Engineer: The target is a GyrI-like small molecule binding domain-containing protein from Bacillales. Its sequence is: MEIVIETILNIEGNRGLRRGTFHVLDREFKKNPTFTAAVTAYEWIQSQIRESGFRQTVIEKVTWNENNDITEDVKQIRPIIKDDLPF

The starting minibinder, 92 residues long, is: SKEEFERMKNSPAFKRFLERQKARNPEAGEVMEALAQAPSLEEVEELSEQFDQIIEAARQQATTEEARQELLQMQVDFLVLLQKVYRAALDQ

Modelled complex:
Amino acid sequence: MEIVIETILNIEGNRGLRRGTFHVLDREFKKNPTFTAAVTAYEWIQSQIRESGFRQTVIEKVTWNENNDITEDVKQIRPIIKDDLPF
Amino acid sequence: SKEEFERMKNSPAFKRFLERQKARNPEAGEVMEALAQAPSLEEVEELSEQFDQIIEAARQQATTEEARQELLQMQVDFLVLLQKVYRAALDQ
């Protein structure tokens, strides 16, 4: 199935809204829609940070399908920084 | 892309990642390794079910918040890998 993720990131004082459509596994989404959406959004936010050159980034707001606010869920995805991840 | 996935799974960083997962939980690490071997969509679903059972068993034995946070990180890492495998399989 597909979900729409919207992010509002503040990258060194510059706020940007981005919207993306993502394929997610139906089975995973049905088991835990919040967790599945939050991990998907987290992965995308990491790619945005990487594209910016690892600039200081504040996560201001994250939603899936417009009305499902997962901002705090996304912030909890990797509260302990782990180096040496291949992804 | 499928090419990026193949490069990632053959990388030294991914090999070290798998070794760390196996050290934390051998059964979970084996499931992650099997997931990286380009399974069918049916096998992807079976591996996801196996992973869920393994993590639930480990969660019932977790006695500290640190242990629970480690299990959460394994779940995140598994779901990221699962989505990369799924998207690579969709790349037609």

What does the site look like?

Analyst: It includes the target's helical Phe35 and Val39, the charged Arg27, Glu28, Glu43 and Arg78, and a terminal tail ending in Leu85, Pro86 and Phe87. The binder faces it mainly with helices 2, 4 and 5. All structures and binding outcomes here are computed, not measured. The parent sequence is the best design so far.

Engineer: Does E45Q+L79H+V80Q+Q83L reduce the binder's affinity?

Analyst: Yes, predicted affinity drops sharply. On helix 5, polar His79 and Gln80 inherit hydrophobic contacts with target Phe35, Val39 and Phe87, and Leu83 loses glutamine's hydrogen bond to target Thr40. Any of these could contribute.

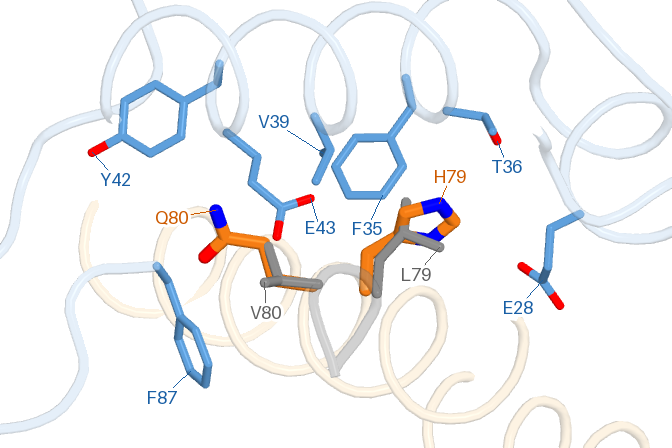
L79H and V80Q, with old side chains gray, new ones orange, and target residues including Phe35, Val39 and Phe87 blue. Dashes in these pictures mark polar contacts in a single prediction; the text counts only contacts that most of the models share.

Engineer: Does V80L improve binding, or is it a liability?

Analyst: It improves predicted binding and joins the parent sequence. Valine touches only target Phe87, whereas leucine also reaches Val39 and Glu43. The longer hydrophobic side chain probably fills that space better, although binder Gln83 loses its hydrogen bond.

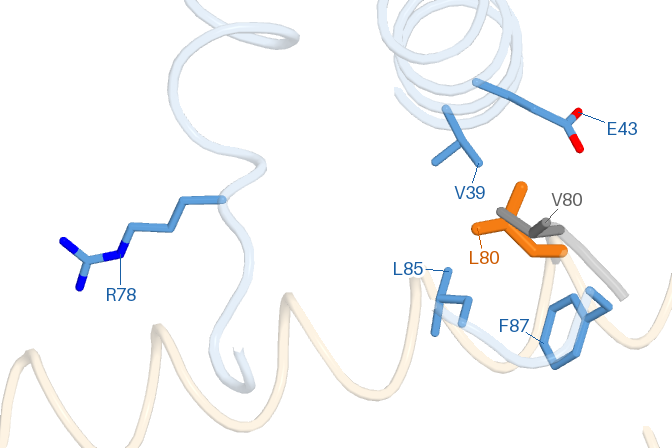
V80L with target Val39, Glu43 and Phe87.

Engineer: How would S48D change engagement with the target?

Analyst: Modelled engagement is essentially unchanged, so serine stays. On helix 4, aspartate trades a hydrogen bond to target Glu28 for salt bridges with Arg27 and Lys31. Repulsion from Glu28 may offset that gain.

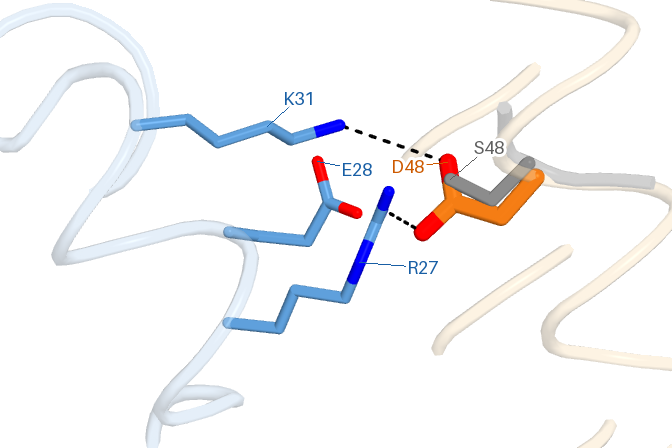
S48D with target Arg27, Glu28 and Lys31.

Engineer: After A13L+Q75F+V76M+L81Y, does the binder attach better?

Analyst: No, it is predicted to attach far less well. All four side chains grow, including those against target Phe35, Val39 and Phe87. Crowding is plausible, but the variant cannot be placed reliably, so contacts cannot settle the cause.

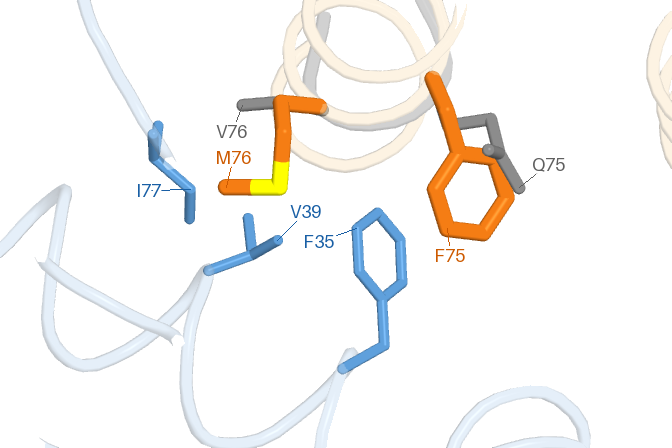
V76M and Q75F laid onto the parent's pose, with target Phe35, Val39 and Ile77.

Engineer: True or false: the Q61A variant binds less tightly than the parent sequence.

Analyst: False; computed binding is roughly equal, and the mutation is dropped. Neither side chain at this helix 4 position makes a lasting contact with the target.

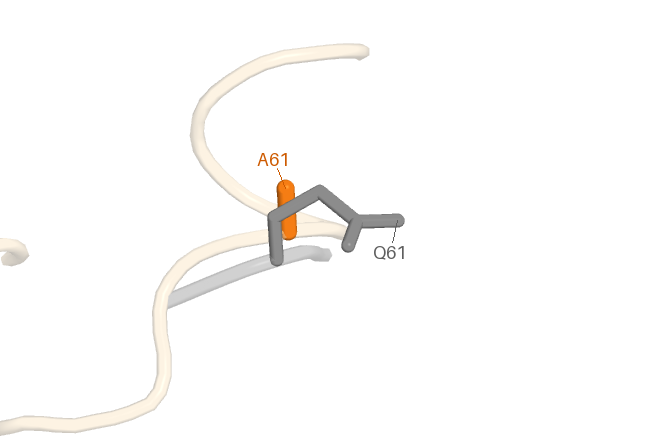
Q61A, with no target residue close enough to draw.

Engineer: Does R20F+Q73Y+Q75W+L81V reduce affinity?

Analyst: Yes, predicted affinity falls steeply. Binder Phe20 cannot keep arginine's salt bridge to target Asp83, and Tyr73 only grazes target Arg78, where glutamine rested. Binder Trp75 and Val81 keep their aromatic partners. The blame cannot be assigned to one mutation.

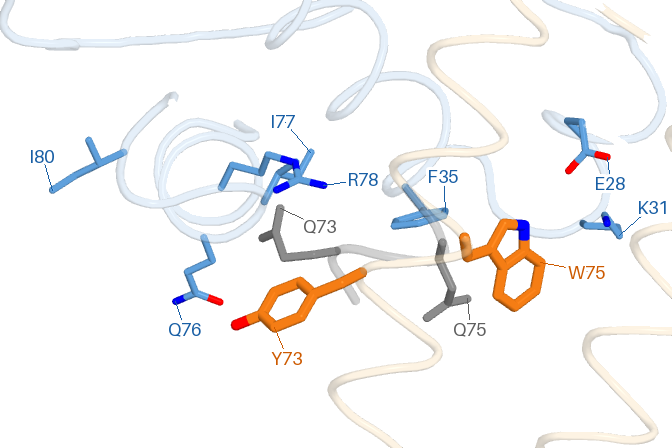
Q73Y and Q75W with target Phe35, Ile77 and Arg78.

Engineer: Is K84S an improvement or a liability?

Analyst: Neither; it's predicted to be neutral, and lysine stays. Serine on helix 5 loses most of lysine's contact with target Phe87, which suggests that contact contributes little.

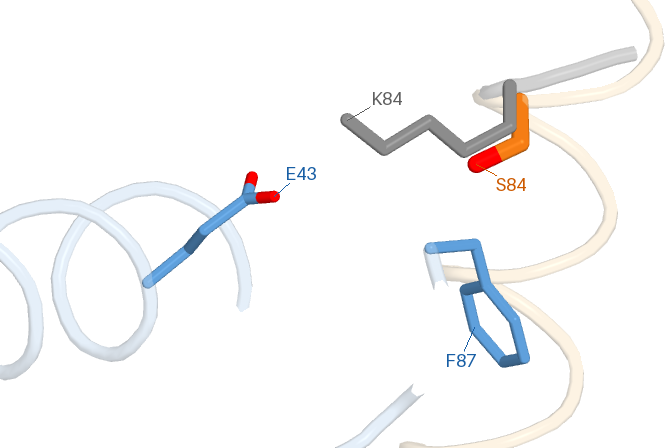
K84S with target Glu43 and Phe87.

Engineer: How would F17G change engagement?

Analyst: It weakens modelled engagement. Phe17 on helix 2 lies against target Leu85, Pro86 and Phe87, while glycine merely brushes Asp84 and Leu85. The ring probably gives the target's tail a hydrophobic platform.

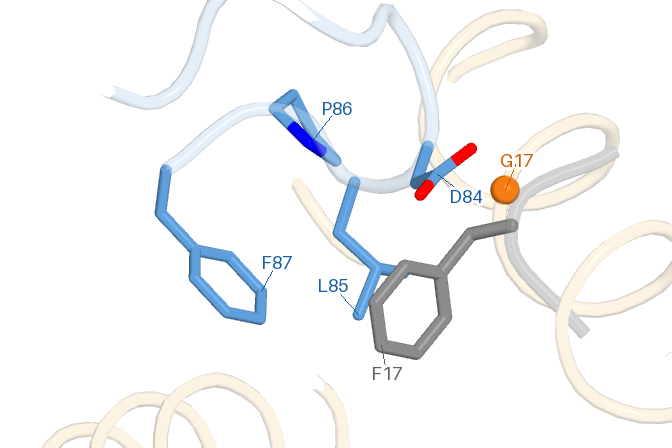
F17G with target Leu85, Pro86 and Phe87.

Engineer: Does the binder attach better after A13R+E45Y+L72F+R87K?

Analyst: No, it is expected to attach about as before, so the parent sequence stands. Binder Arg13 gains a salt bridge to target Asp84, Tyr45 meets target Arg27, and Phe72 adds target Ile77, while Lys87 loses a faint contact. The extra contacts bring no clear net benefit.

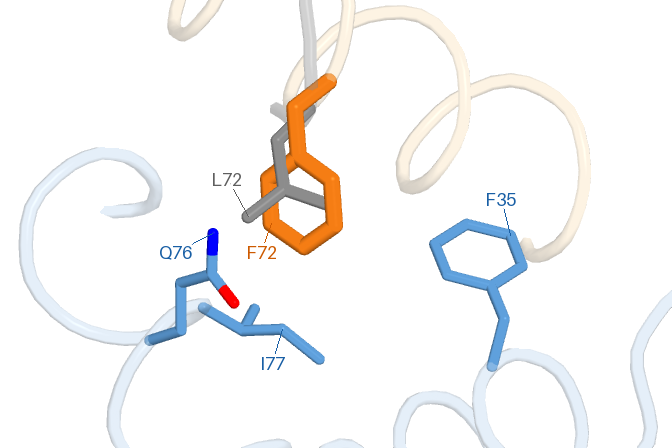
L72F with target Phe35, Gln76 and Ile77.

Engineer: True or false: F17V+L81I+Y86M+R87K binds less tightly than the parent sequence.

Analyst: True, predicted binding is weaker. Binder Val17 scarcely reaches the tail and Ile81 loses target Phe87, though Met86 retains target Leu25. A looser hold on the tail would fit the F17G result, but the mutations act together here.

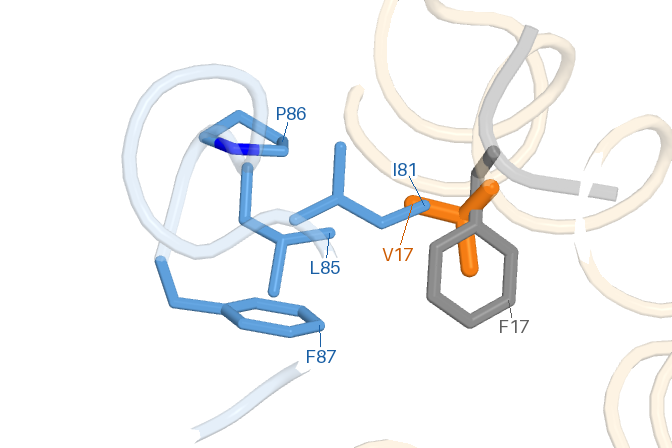
F17V with target Ile81, Leu85, Pro86 and Phe87.

Engineer: Does K84A reduce affinity?

Analyst: No, computed affinity seems steady, and the parent sequence is retained. Alanine still touches target Phe87. As with serine, lysine's length and charge appear dispensable.

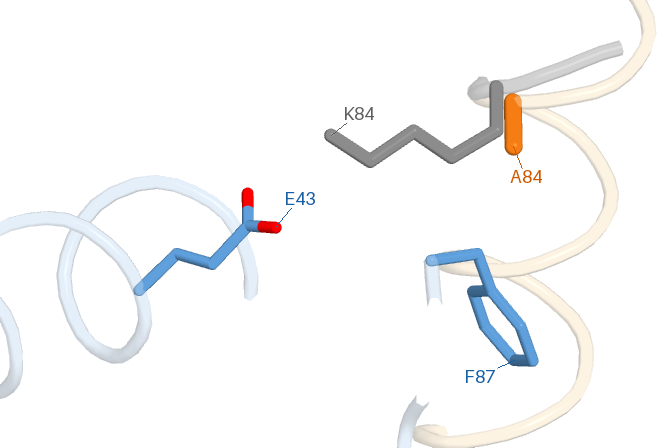
K84A with target Glu43 and Phe87.

Engineer: Does Q69D+L80W+L81Y+Y86E improve binding, or is it a liability?

Analyst: It's a large predicted liability. Binder Trp80 reaches more of the target, including Tyr42 and Leu85, and Asp69 swaps a hydrogen bond for a salt bridge to target Arg78. Those gains don't explain the decline. Tryptophan may be too bulky, or binder Glu86 may sit poorly against the target's hydrophobic Leu25.

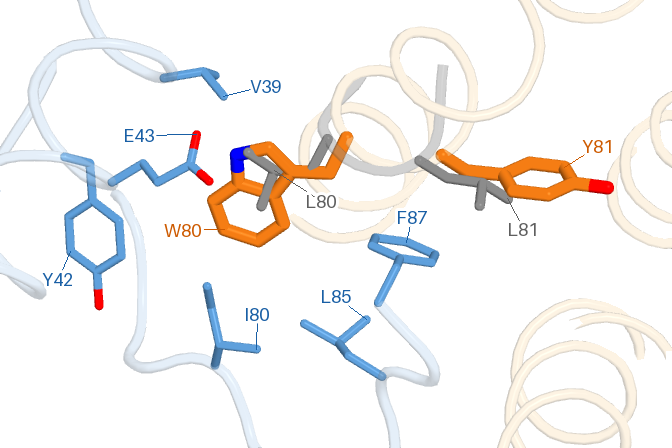
L80W and L81Y with target Val39, Tyr42, Leu85 and Phe87.

Engineer: What would Q73Y do to engagement?

Analyst: It weakens predicted engagement. Tyrosine on helix 5 still lies against target Arg78, but neighbouring binder Leu72 loses target Phe35 and Gln76. The ring may disturb local packing, and may also have hurt the earlier variant containing it.

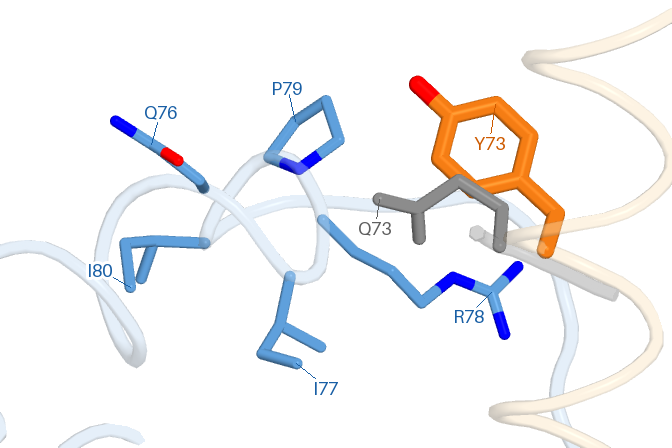
Q73Y with target Gln76, Ile77 and Arg78.

Engineer: After R20K, does the binder attach better?

Analyst: No, modelled attachment is about as before, and arginine stays. Lysine on helix 2 loses the salt bridge to target Asp83, so that bridge is probably worth little.

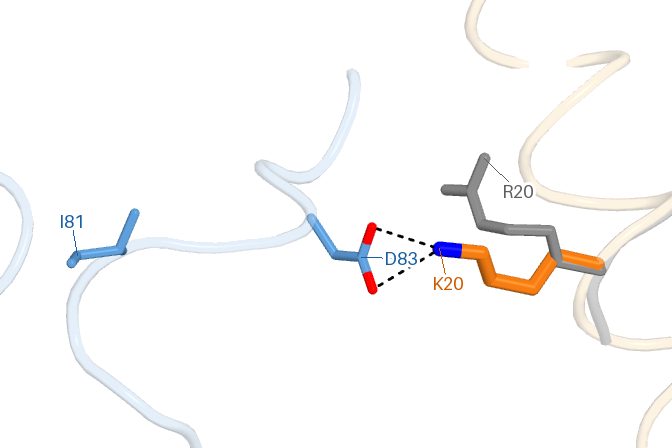
R20K with target Ile81 and Asp83.

Engineer: True or false: A13G+F17D+Q73N+Q83R binds less tightly than the parent sequence.

Analyst: True, it is expected to bind less tightly. Binder Gly13 and Asp17 lose touch with the tail, as does Met8, and the binder shifts position. Binder Arg83 gains a salt bridge to target Glu43, apparently too little to compensate.

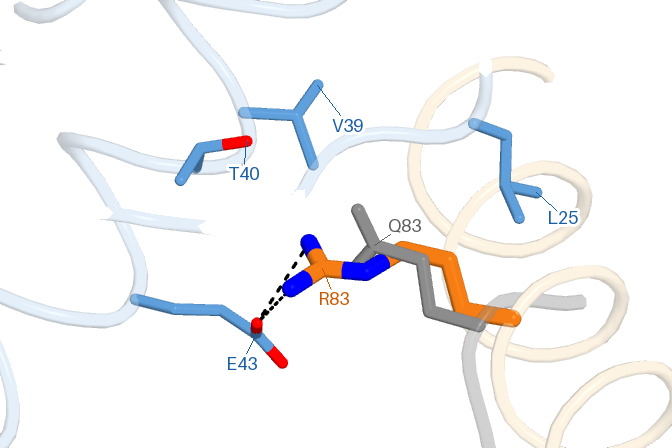
Q83R with target Leu25, Thr40 and Glu43.

Engineer: Does R87L lower affinity?

Analyst: No, predicted affinity holds steady, and the mutation is not kept. Arg87, late in helix 5, only skims target Glu43 in the parent sequence, so leucine's lack of contact likely costs little.

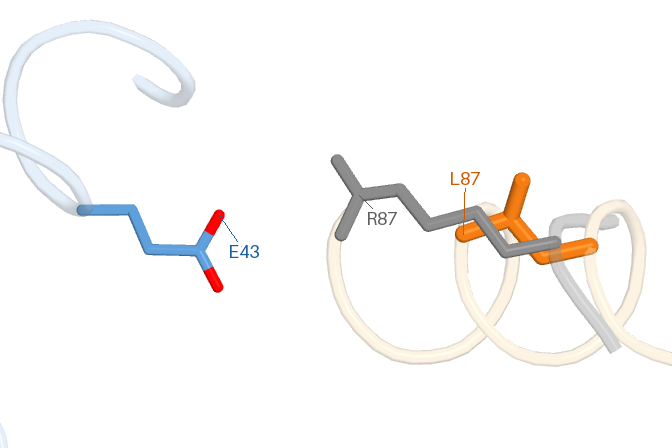
R87L with target Glu43.

Engineer: Does L41V+S48D+L72F+Q73D improve binding, or is it a liability?

Analyst: It greatly improves predicted binding and becomes the parent sequence. Binder Asp48 trades serine's hydrogen bond for a salt bridge to target Arg27. Binder Phe72 keeps target Phe35 and exchanges Gln76 for Ile77. Binder Asp73 makes a backbone hydrogen bond with target Arg78, where glutamine simply packed, while position 41 stays off the interface. Binder Asp52 and Asp77 also gain salt bridges to target Arg27 and Arg78, respectively.

Better pairing with both arginines may explain the gain. However, S48D is neutral alone and L72F appears in a neutral combination, so no single mutation earns the credit.

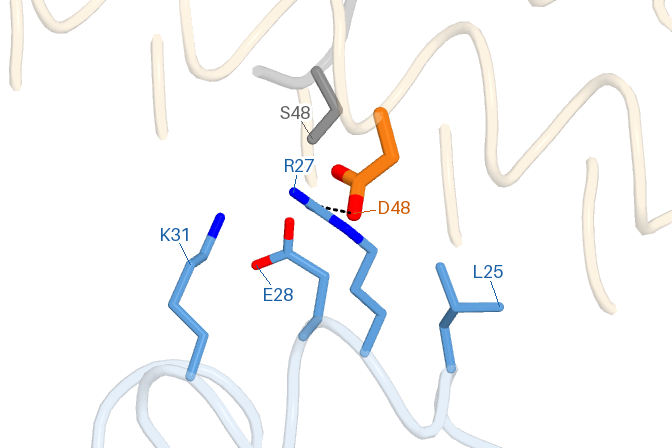
S48D with target Leu25, Arg27, Glu28 and Lys31.

Engineer: Which design is best overall?

Analyst: The one carrying L41V+S48D+L72F+Q73D+V80L, predicted to bind far better than the start. Its sequence is: SKEEFERMKNSPAFKRFLERQKARNPEAGEVMEALAQAPSVEEVEELDEQFDQIIEAARQQATTEEARQELFDMQVDFLLLLQKVYRAALDQ

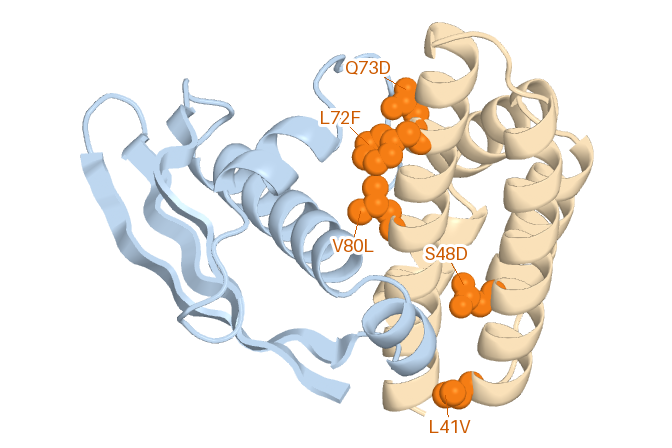
The final complex, with the target pale blue, the binder pale orange and side chains that differ from the start as orange spheres.

Engineer: What does this target want from a binder?

Analyst: The predictions favor hydrophobic support for the target's tail and helical face. The clearest evidence is for binder Phe17 against target Leu85, Pro86 and Phe87, and binder Leu80 spanning target Val39, Glu43 and Phe87. Binder Phe72, Val76 and Leu79 cover target Phe35, while Leu81 and Tyr86 meet target Phe87 and Leu25, though these positions change only in combinations.

Around that core, the favored design has aspartates at binder positions 48 and 52 facing target Arg27, and at 73 and 77 facing target Arg78. Binder positions 20, 61, 84 and 87 tolerate the single mutations tried.

The predictions argue against small or charged residues at binder position 17 and tyrosine at 73. Less certainly, they disfavor polar residues at 79 and 80, and several bulky additions along helix 5 at once.